Q: Which surface does this minibinder cover? The target is a GNAT superfamily N-acetyltransferase from Rhizomicrobium: MCTIRKARLPEDKPVILDFIVALQRFESNLEPNHLIDHAMAEEYFAYLLESTERGAIFMADETAPDGSVKTIGWAVVHEQVSEAFIRADERCYAYLAELYISEEGRGSGSGQKLIRACENWAMENGYATMRIDLLTRNEGAFRAYQKAGYIPYCQEVKKRLLPMRDETDEELSMVPLKPVRAKRLPLSAA

The starting binder is: SRLVRFLEREFPEDFRELRRINREEGGKAARQFLVRFARKIGRRYRLDKYAVFEVYRAIKKALGIS

Computed backbone of the complex, before any changes:
């Protein structure tokens, strides 16, 4: 039996860090430009935790027939603000920042329960919409979101123009972030 | 860093406010403001969630926010 609850800290931190790393590993297998960075998992969680001022962290627990309890998944939802040219009552929306179910928990409906908990939080806090980003190749997540009633909203597409460089993981993880201008606003307005 | 210098030129009022908060209200208040500020930057430049986190880290380090 799966139940959803709010996160408890510091007790849930070790399993949350495991989930962060597991999701990074899963995404790295789907898209090679995603890296696994175990050293950053703690700092990333601390960053996510700061967002709970206007957000929530939910955990999914599974109770075995013998009464033992195992945490099998988690989700993070928080407020997000959209680009310009969005109607005022939808400019602030709920964003599902993290959703992960362990392999042991898959097929139990726990993902749908976590999504519903985040949606209930969003509705209770007055957000009219929820948005979720996913890698296109994550077909399982897409099917789960469709089952929960989500429809495609926006699409990013890419094309490789030059050969991939043969660099170490450390060099790739240390590349400074460069600003990216809003790239589609003029096209959508034209 | 070059990134932080660029961002400070783009968002001078937010950097002034962030420095004031860090000085006068403490590290926790500064980190909470910085999360919102990093997300504002992410919207402006259409950054994904991990890129927003990297912006957060870069500014936190550059300003000595605990």
């Amino acid at each position: 039996m799966c139940t959803i609850r709010k996160a408890r800290l510091p007790e849930d931190k070790p399993v949350i860090l495991d989930f962060i790393v597991a999701l990074q590993r899963f995404e790295s297998n789907l898209e090679p430009n995603h890296l696994i960075d175990h050293a950053m998992a703690e700092e990333y969680f601390a960053y996510l935790l700061e967002s709970t001022e206007r957000g929530a962290i939910f955990m999914a627990d599974e109770t075995a027939p013998d009464g033992s309890v195992k945490t099998i998944g988690w989700a993070v939802v928080h407020e997000q603000v959209s680009e310009a040219f969005i109607r005022a009552d939808e400019r602030c929306y709920a964003y599902l920042a993290e959703l992960y179910i362990s392999e042991e928990g898959r097929g139990s409906g726990s993902g749908q329960k976590l999504i519903r908990a985040c949606e209930n939080w969003a509705m209770e806090n007055g957000y009219a919409t929820m948005r979720i980003d996913l890698l296109t190749r994550n077909e399982g997540a897409f099917r789960a979101y469709q089952k929960a009633g989500y429809i495609p909203y926006c699409q990013e597409v890419k094309k490789r123009l030059l050969p991939m460089r043969d660099e170490t993981d450390e060099e790739l993880s240390m590349v400074p972030l460069k600003p990216v201008r809003a790239k589609r606003l003029p096209l959508s307005a034209a | 860093s070059r990134l932080v210098r660029f961002l400070e030129r783009e968002f001078p009022e937010d950097f002034r406010e962030l420095r004031r908060i860090n000085r006068e209200e403490g590290g926790k208040a500064a980190r909470q403001f910085l999360v919102r500020f990093a997300r504002k930057i992410g919207r402006r430049y259409r950054l994904d969630k991990y890129a927003v986190f990297e912006v957060y880290r870069a500014i936190k380090k550059a300003l000595g926010i605990s």

A: Its third and fourth helices cover a target helix bearing M40, E43, Y44, Y47 and E50, and reach nearby strands and loops. The surface mixes greasy side chains with glutamates. All structures and outcomes here are computed by a model, not measured in a lab.

Q: The first candidate is E54->M, at a helix 4 position with no lasting target contact. What happens?

A: It is predicted to boost binding and becomes the incumbent. The binder shifts, M54 meets target M40 and M174, and binder K49 pairs with target E27. Trading an acid for a greasy chain plausibly suits these methionines.

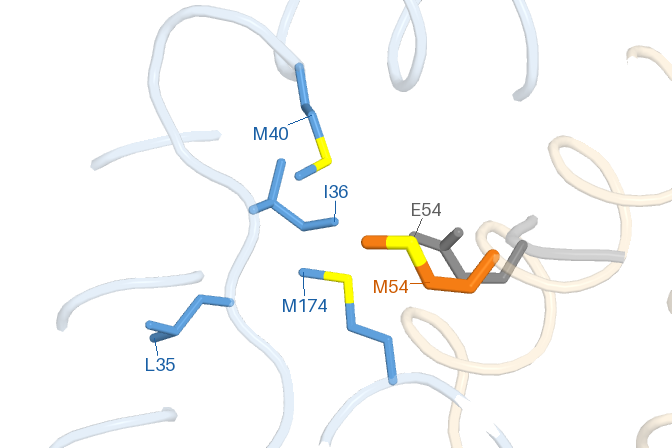
E54->M near target I36, M40 and M174, with the old side chain gray, the new one orange and target residues blue. The close-ups each come from a single predicted structure, whose polar contacts are dashed; the text follows the consensus of the predictions, so the two can differ.

Q: What about R31->Y with R39->Y? In helix 3, R31 forms a salt bridge with target E50, and R39 hydrogen-bonds to target S51 and H78.

A: The pair is strongly disfavored by the calculation, which finds no reliable placement for the binder. Lost charge or added bulk could be responsible.

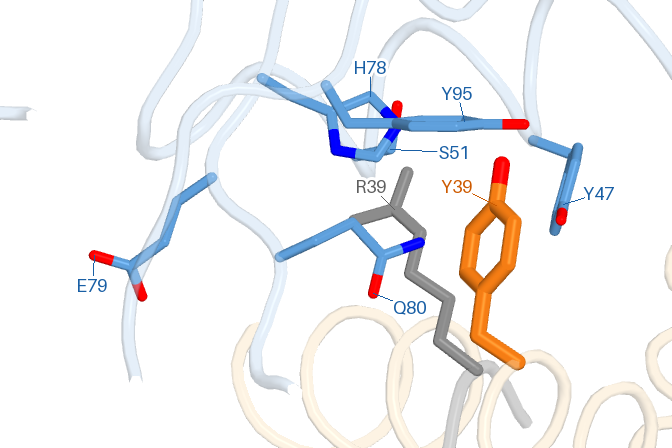
R39->Y with target Y47, S51, H78 and Q80.

Q: And R31->E with R43->L? Besides R31's bridge, this alters a hydrogen bond from binder R43 to the backbone of target V81.

A: This is expected to reduce affinity. The binder moves, E31 faces the like charge of target E50, and L43 only grazes the region around target V81. Repulsion and the missing bond may both contribute.

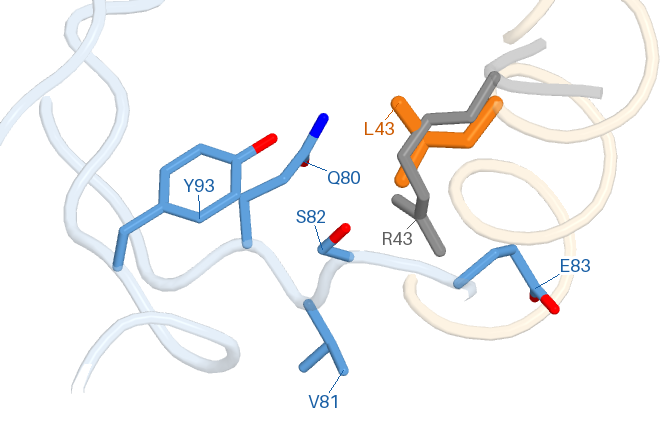
R43->L with target Q80, V81, S82 and E83.

Q: Next come R39->H and D48->Y. R39 bonds to target S51 and H78, and D48, in the loop before helix 4, to target N33.

A: Together they are predicted to stabilize the complex, and both join M54 in the incumbent. H39 hydrogen-bonds to target Y47 and touches Q80. Y48 bonds to target E27 and rests against H34, D133 and L135. The ring's broad contact may explain the gain, though neither mutation appears alone.

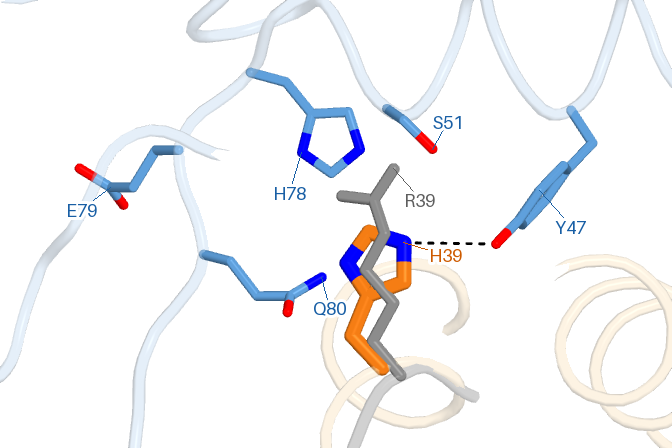
R39->H with target Y47, S51, H78 and Q80.

Q: How do F6->N and Y50->S fare? F6, in helix 1, now has no steady partner. Y50, in helix 4, lies against target Q24, I36 and Y44 and hydrogen-bonds to E27.

A: They are predicted to diminish binding sharply. The binder shifts, N6 finds no partner, and S50 just brushes target H34. Serine probably leaves the ring's space empty, while N6 might weaken the binder's own fold.

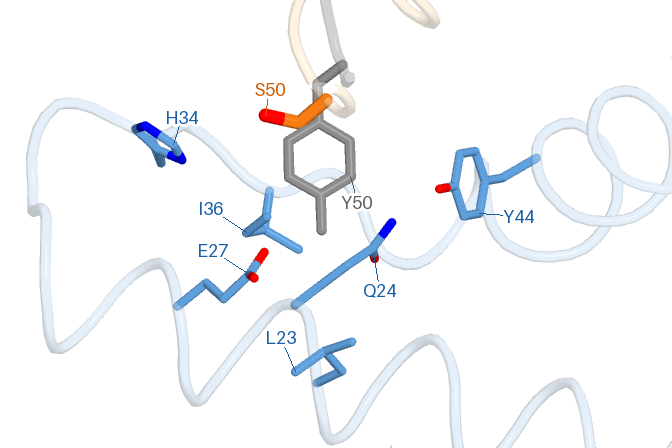
Y50->S with target Q24, E27, I36 and Y44.

Q: Suppose Y50->Q comes with L3->W, whose leucine in helix 1 touches target L177?

A: The calculation disfavors that candidate. W3 skims target P176, and Q50 makes only faint contact with target Q24 and M174. Glutamine can hydrogen-bond but apparently cannot replace the ring, although the lost leucine contact may also count.

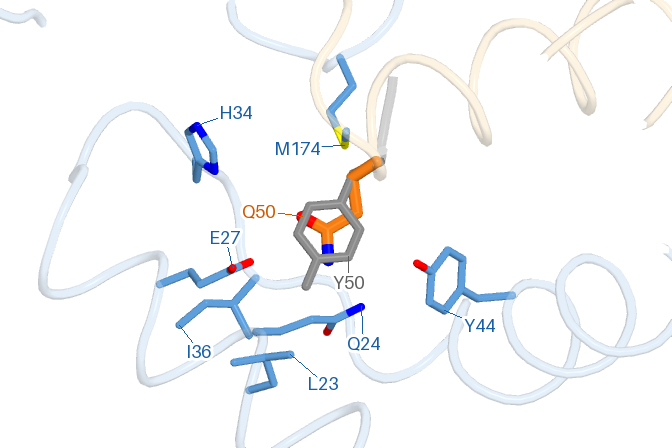
Y50->Q with target Q24, E27, Y44 and M174.

Q: What of R2->W with Y48->L? Binder R2 sits near the like charge of target K178, and Y48 spans target E27, H34, D133 and L135.

A: They are predicted to destabilize the complex severely, and no dependable binding arrangement emerges. Leucine may be a poor substitute for a flat ring, but the tryptophan's effect cannot be separated out.

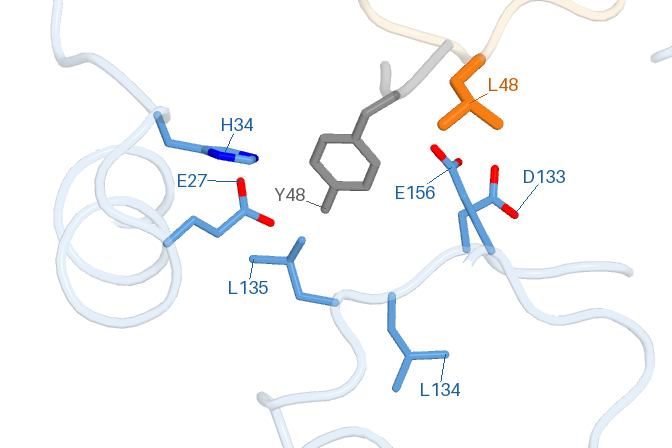
Y48->L with target E27, H34, D133 and L135.

Q: Consider V35->I and H39->N in helix 3. V35 nestles against target Y47, E50 and S51, while H39 bonds to Y47 and touches Q80.

A: Predicted binding is essentially unchanged, so the incumbent stays. I35 keeps the same neighbors, and N39 retains target Q80 without the bond to Y47, suggesting that bond is dispensable.

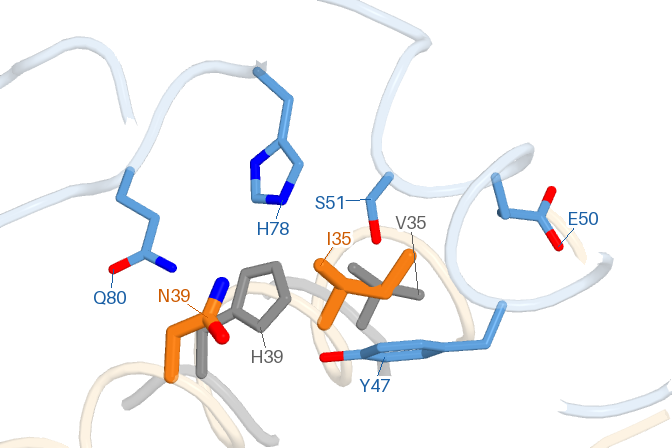
V35->I and H39->N with target Y47, E50, S51 and Q80.

Q: And R36->K alone, where the arginine only grazes target E53?

A: Expected affinity stays about level. K36 has no lasting target contact, so this conservative swap probably has little to disturb.

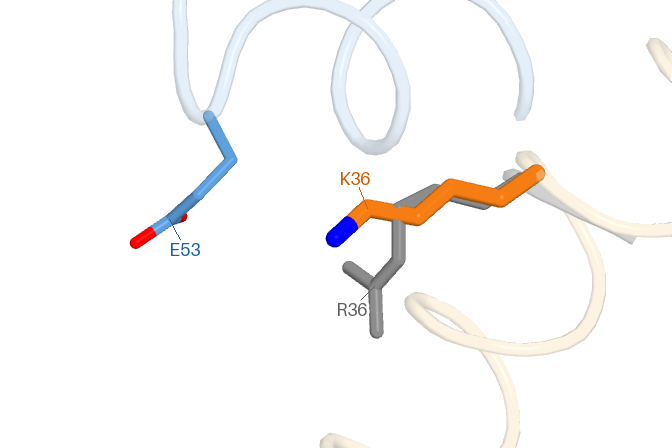
R36->K with target E53.

Q: Then there is Q32->N with H39->Q. Binder Q32 hydrogen-bonds to target E53, and H39 to target Y47.

A: The calculation has no real preference, and neither is kept. N32 still bonds to target E53, while Q39 bonds to target Y47 and S51. Position 39 seems to accept several modest polar side chains.

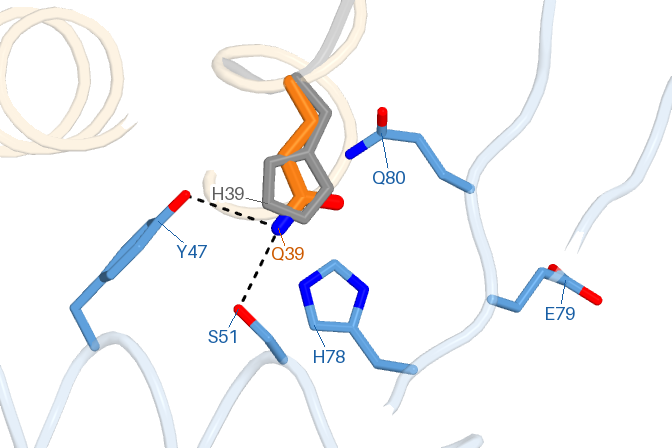
H39->Q with target Y47, S51 and Q80.

Q: What follows from F6->L and F53->L? F6 lacks a steady partner, and F53, in helix 4, sits among target M40, E43, Y44 and Y47.

A: They are expected to reduce affinity greatly. L6 reaches target L177, but L53 loses target E43, and binder Y50 loses its bond to E27 and its contact with I36. The smaller residue at 53 may seat the helix less well, though L6 could share the blame.

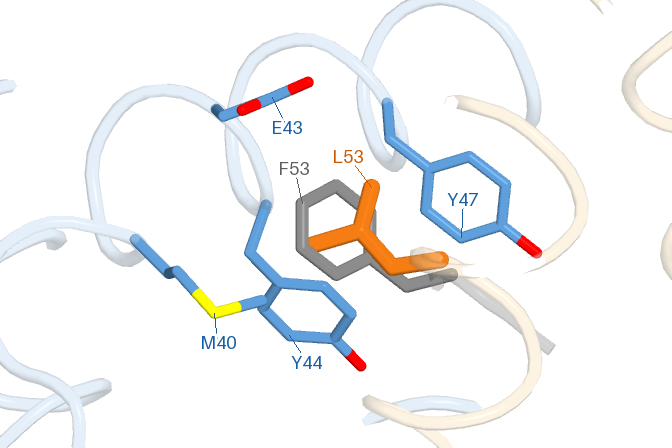
F53->L with target M40, E43, Y44 and Y47.

Q: How about Y50->T with Y56->L? Binder Y50 contacts target Q24, E27, I36 and Y44, and Y56 leans on target Y47.

A: The pair is heavily disfavored by the calculation. L56 still meets target Y47, whereas T50 hardly reaches H34. Serine, glutamine and threonine all surrender most of the tyrosine's contacts, pointing to a need for the ring, though each comes with another mutation.

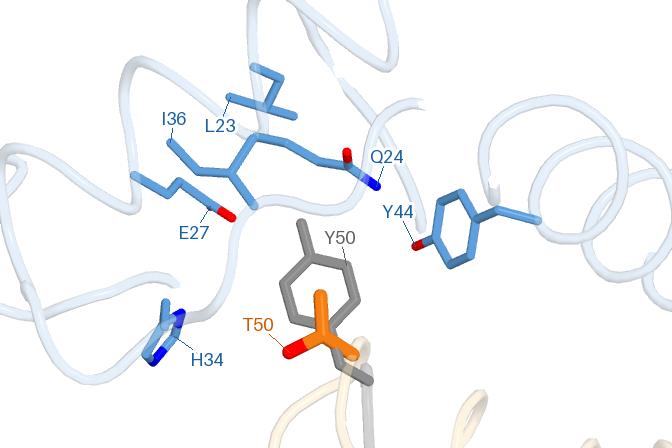
Y50->T with target Q24, E27, H34, I36 and Y44.

Q: Now take Y48->F and A58->T. Y48 bonds to target E27 and touches H34, D133 and L135, while A58, in helix 4, has no steady contact.

A: The predicted stability of the complex hardly moves, and the incumbent stands. F48 loses the hydrogen bond and target D133 but keeps touching E27, H34 and L135. T58 stays uninvolved. The ring therefore seems to matter more than its hydroxyl.

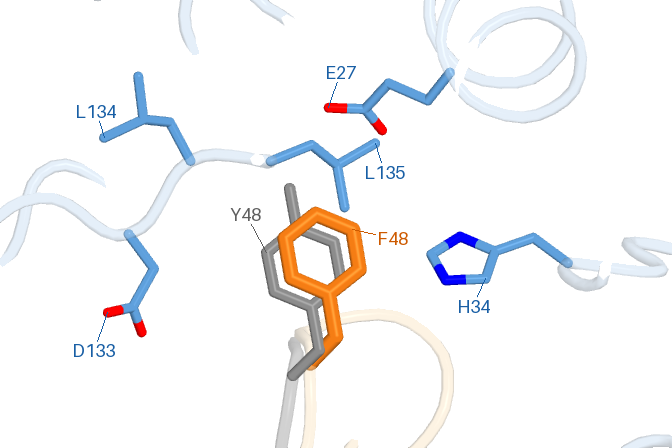
Y48->F with target E27, H34, D133 and L135.

Q: What do F6->Y and L47->N do? F6 has no regular partner, and the binder's loop residue L47 touches target L177.

A: They are predicted to diminish binding. Neither new residue holds a target contact. Losing the leucine's greasy contact is a plausible cause, as is a hydroxyl at position 6 unsettling the binder's fold.

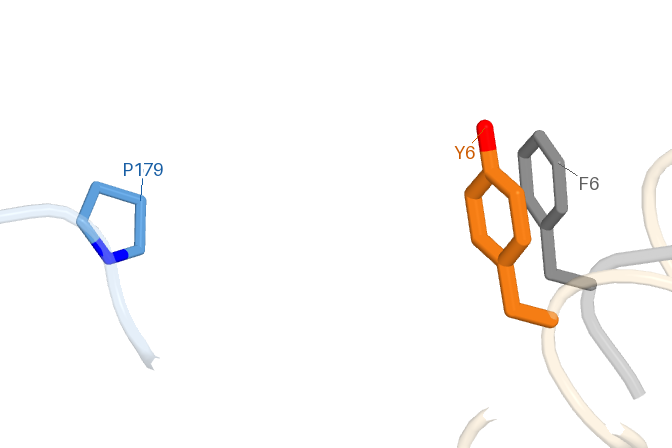
F6->Y with target P179.

Q: And Q32->N with V35->K? Q32 bonds to target E53, and V35 fits against target Y47, E50 and S51.

A: This candidate is predicted to destabilize the complex markedly. K35 gains a salt bridge to target E50, but N32 scarcely reaches E53, binder H39 loses its bond to target Y47, and binder K49 its bridge to E27. Since N32 is tolerated in another candidate, lysine is the likelier cause, perhaps too long and polar for this spot.

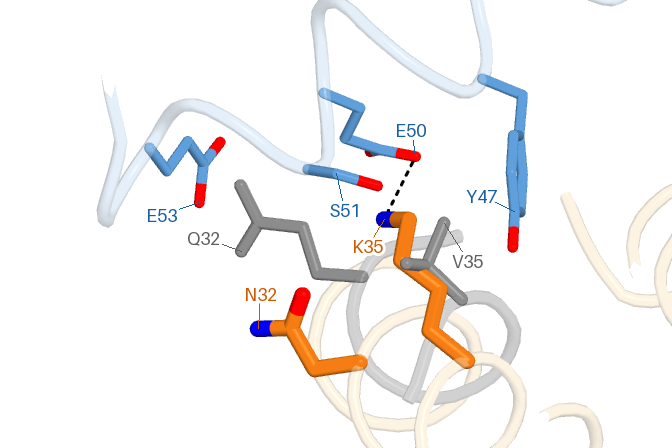
V35->K and Q32->N with target Y47, E50, S51 and E53.

Q: What about L7->T with R57->Y? L7, in helix 1, has no steady target contact. R57, in helix 4, touches target M40 and forms a salt bridge with E43.

A: They are expected to enhance affinity, and both enter the incumbent. Y57 lies against target M40 and E43 without the bridge, T7 makes no lasting contact, and binder M54 loses M40. A ring may cover this patch better, but the contacts do not clearly explain the gain or show which mutation supplies it.

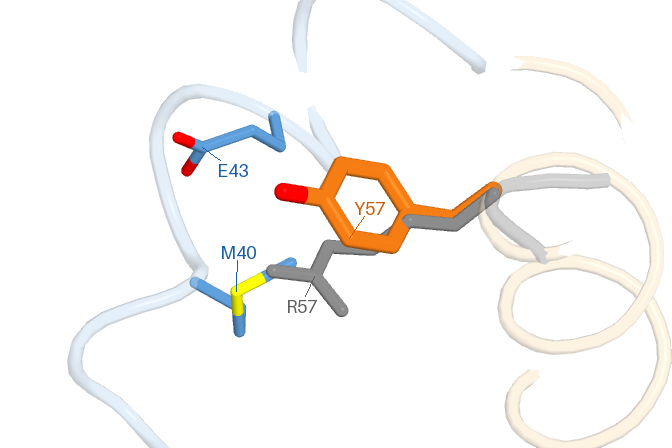
R57->Y with target M40 and E43.

Q: Which design is best overall?

A: The one carrying L7->T, R39->H, D48->Y, E54->M and R57->Y. The calculation favors it strongly over the start and is confident in its interface. Its sequence is: SRLVRFTEREFPEDFRELRRINREEGGKAARQFLVRFAHKIGRRYRLYKYAVFMVYYAIKKALGIS

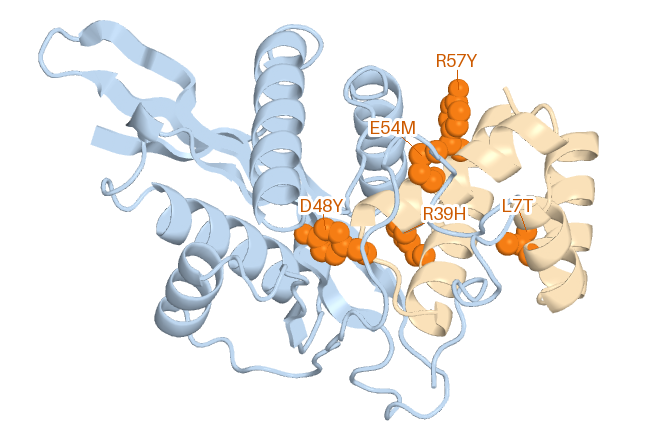
The whole final complex, with the target pale blue, the binder pale orange and side chains that differ from the start as orange spheres.

Q: What does this target want from a binder?

A: The predictions favor aromatic rings along helix 4 and the loop before it: tyrosine or phenylalanine at binder position 48 against target H34 and L135, tyrosine at 50 by target E27 and Y44, and phenylalanine at 53 among target M40, Y44 and Y47. Tyrosine at 57 and methionine at 54 also fit.

Around these rings, the preferred design places binder K28 and R31 by target E50, K49 between target E27 and E98, and R43 at the backbone of target V81. Position 35 suits valine or isoleucine, and 39 a modest polar residue.

Avoid shrinking the rings at 48, 50 and 53, replacing the leucine at 47 with a polar residue, or putting an acid at 31 or lysine at 35, bearing in mind that these warnings all come from paired mutations. An added salt bridge does not guarantee better predicted binding, and close fit appears to matter more.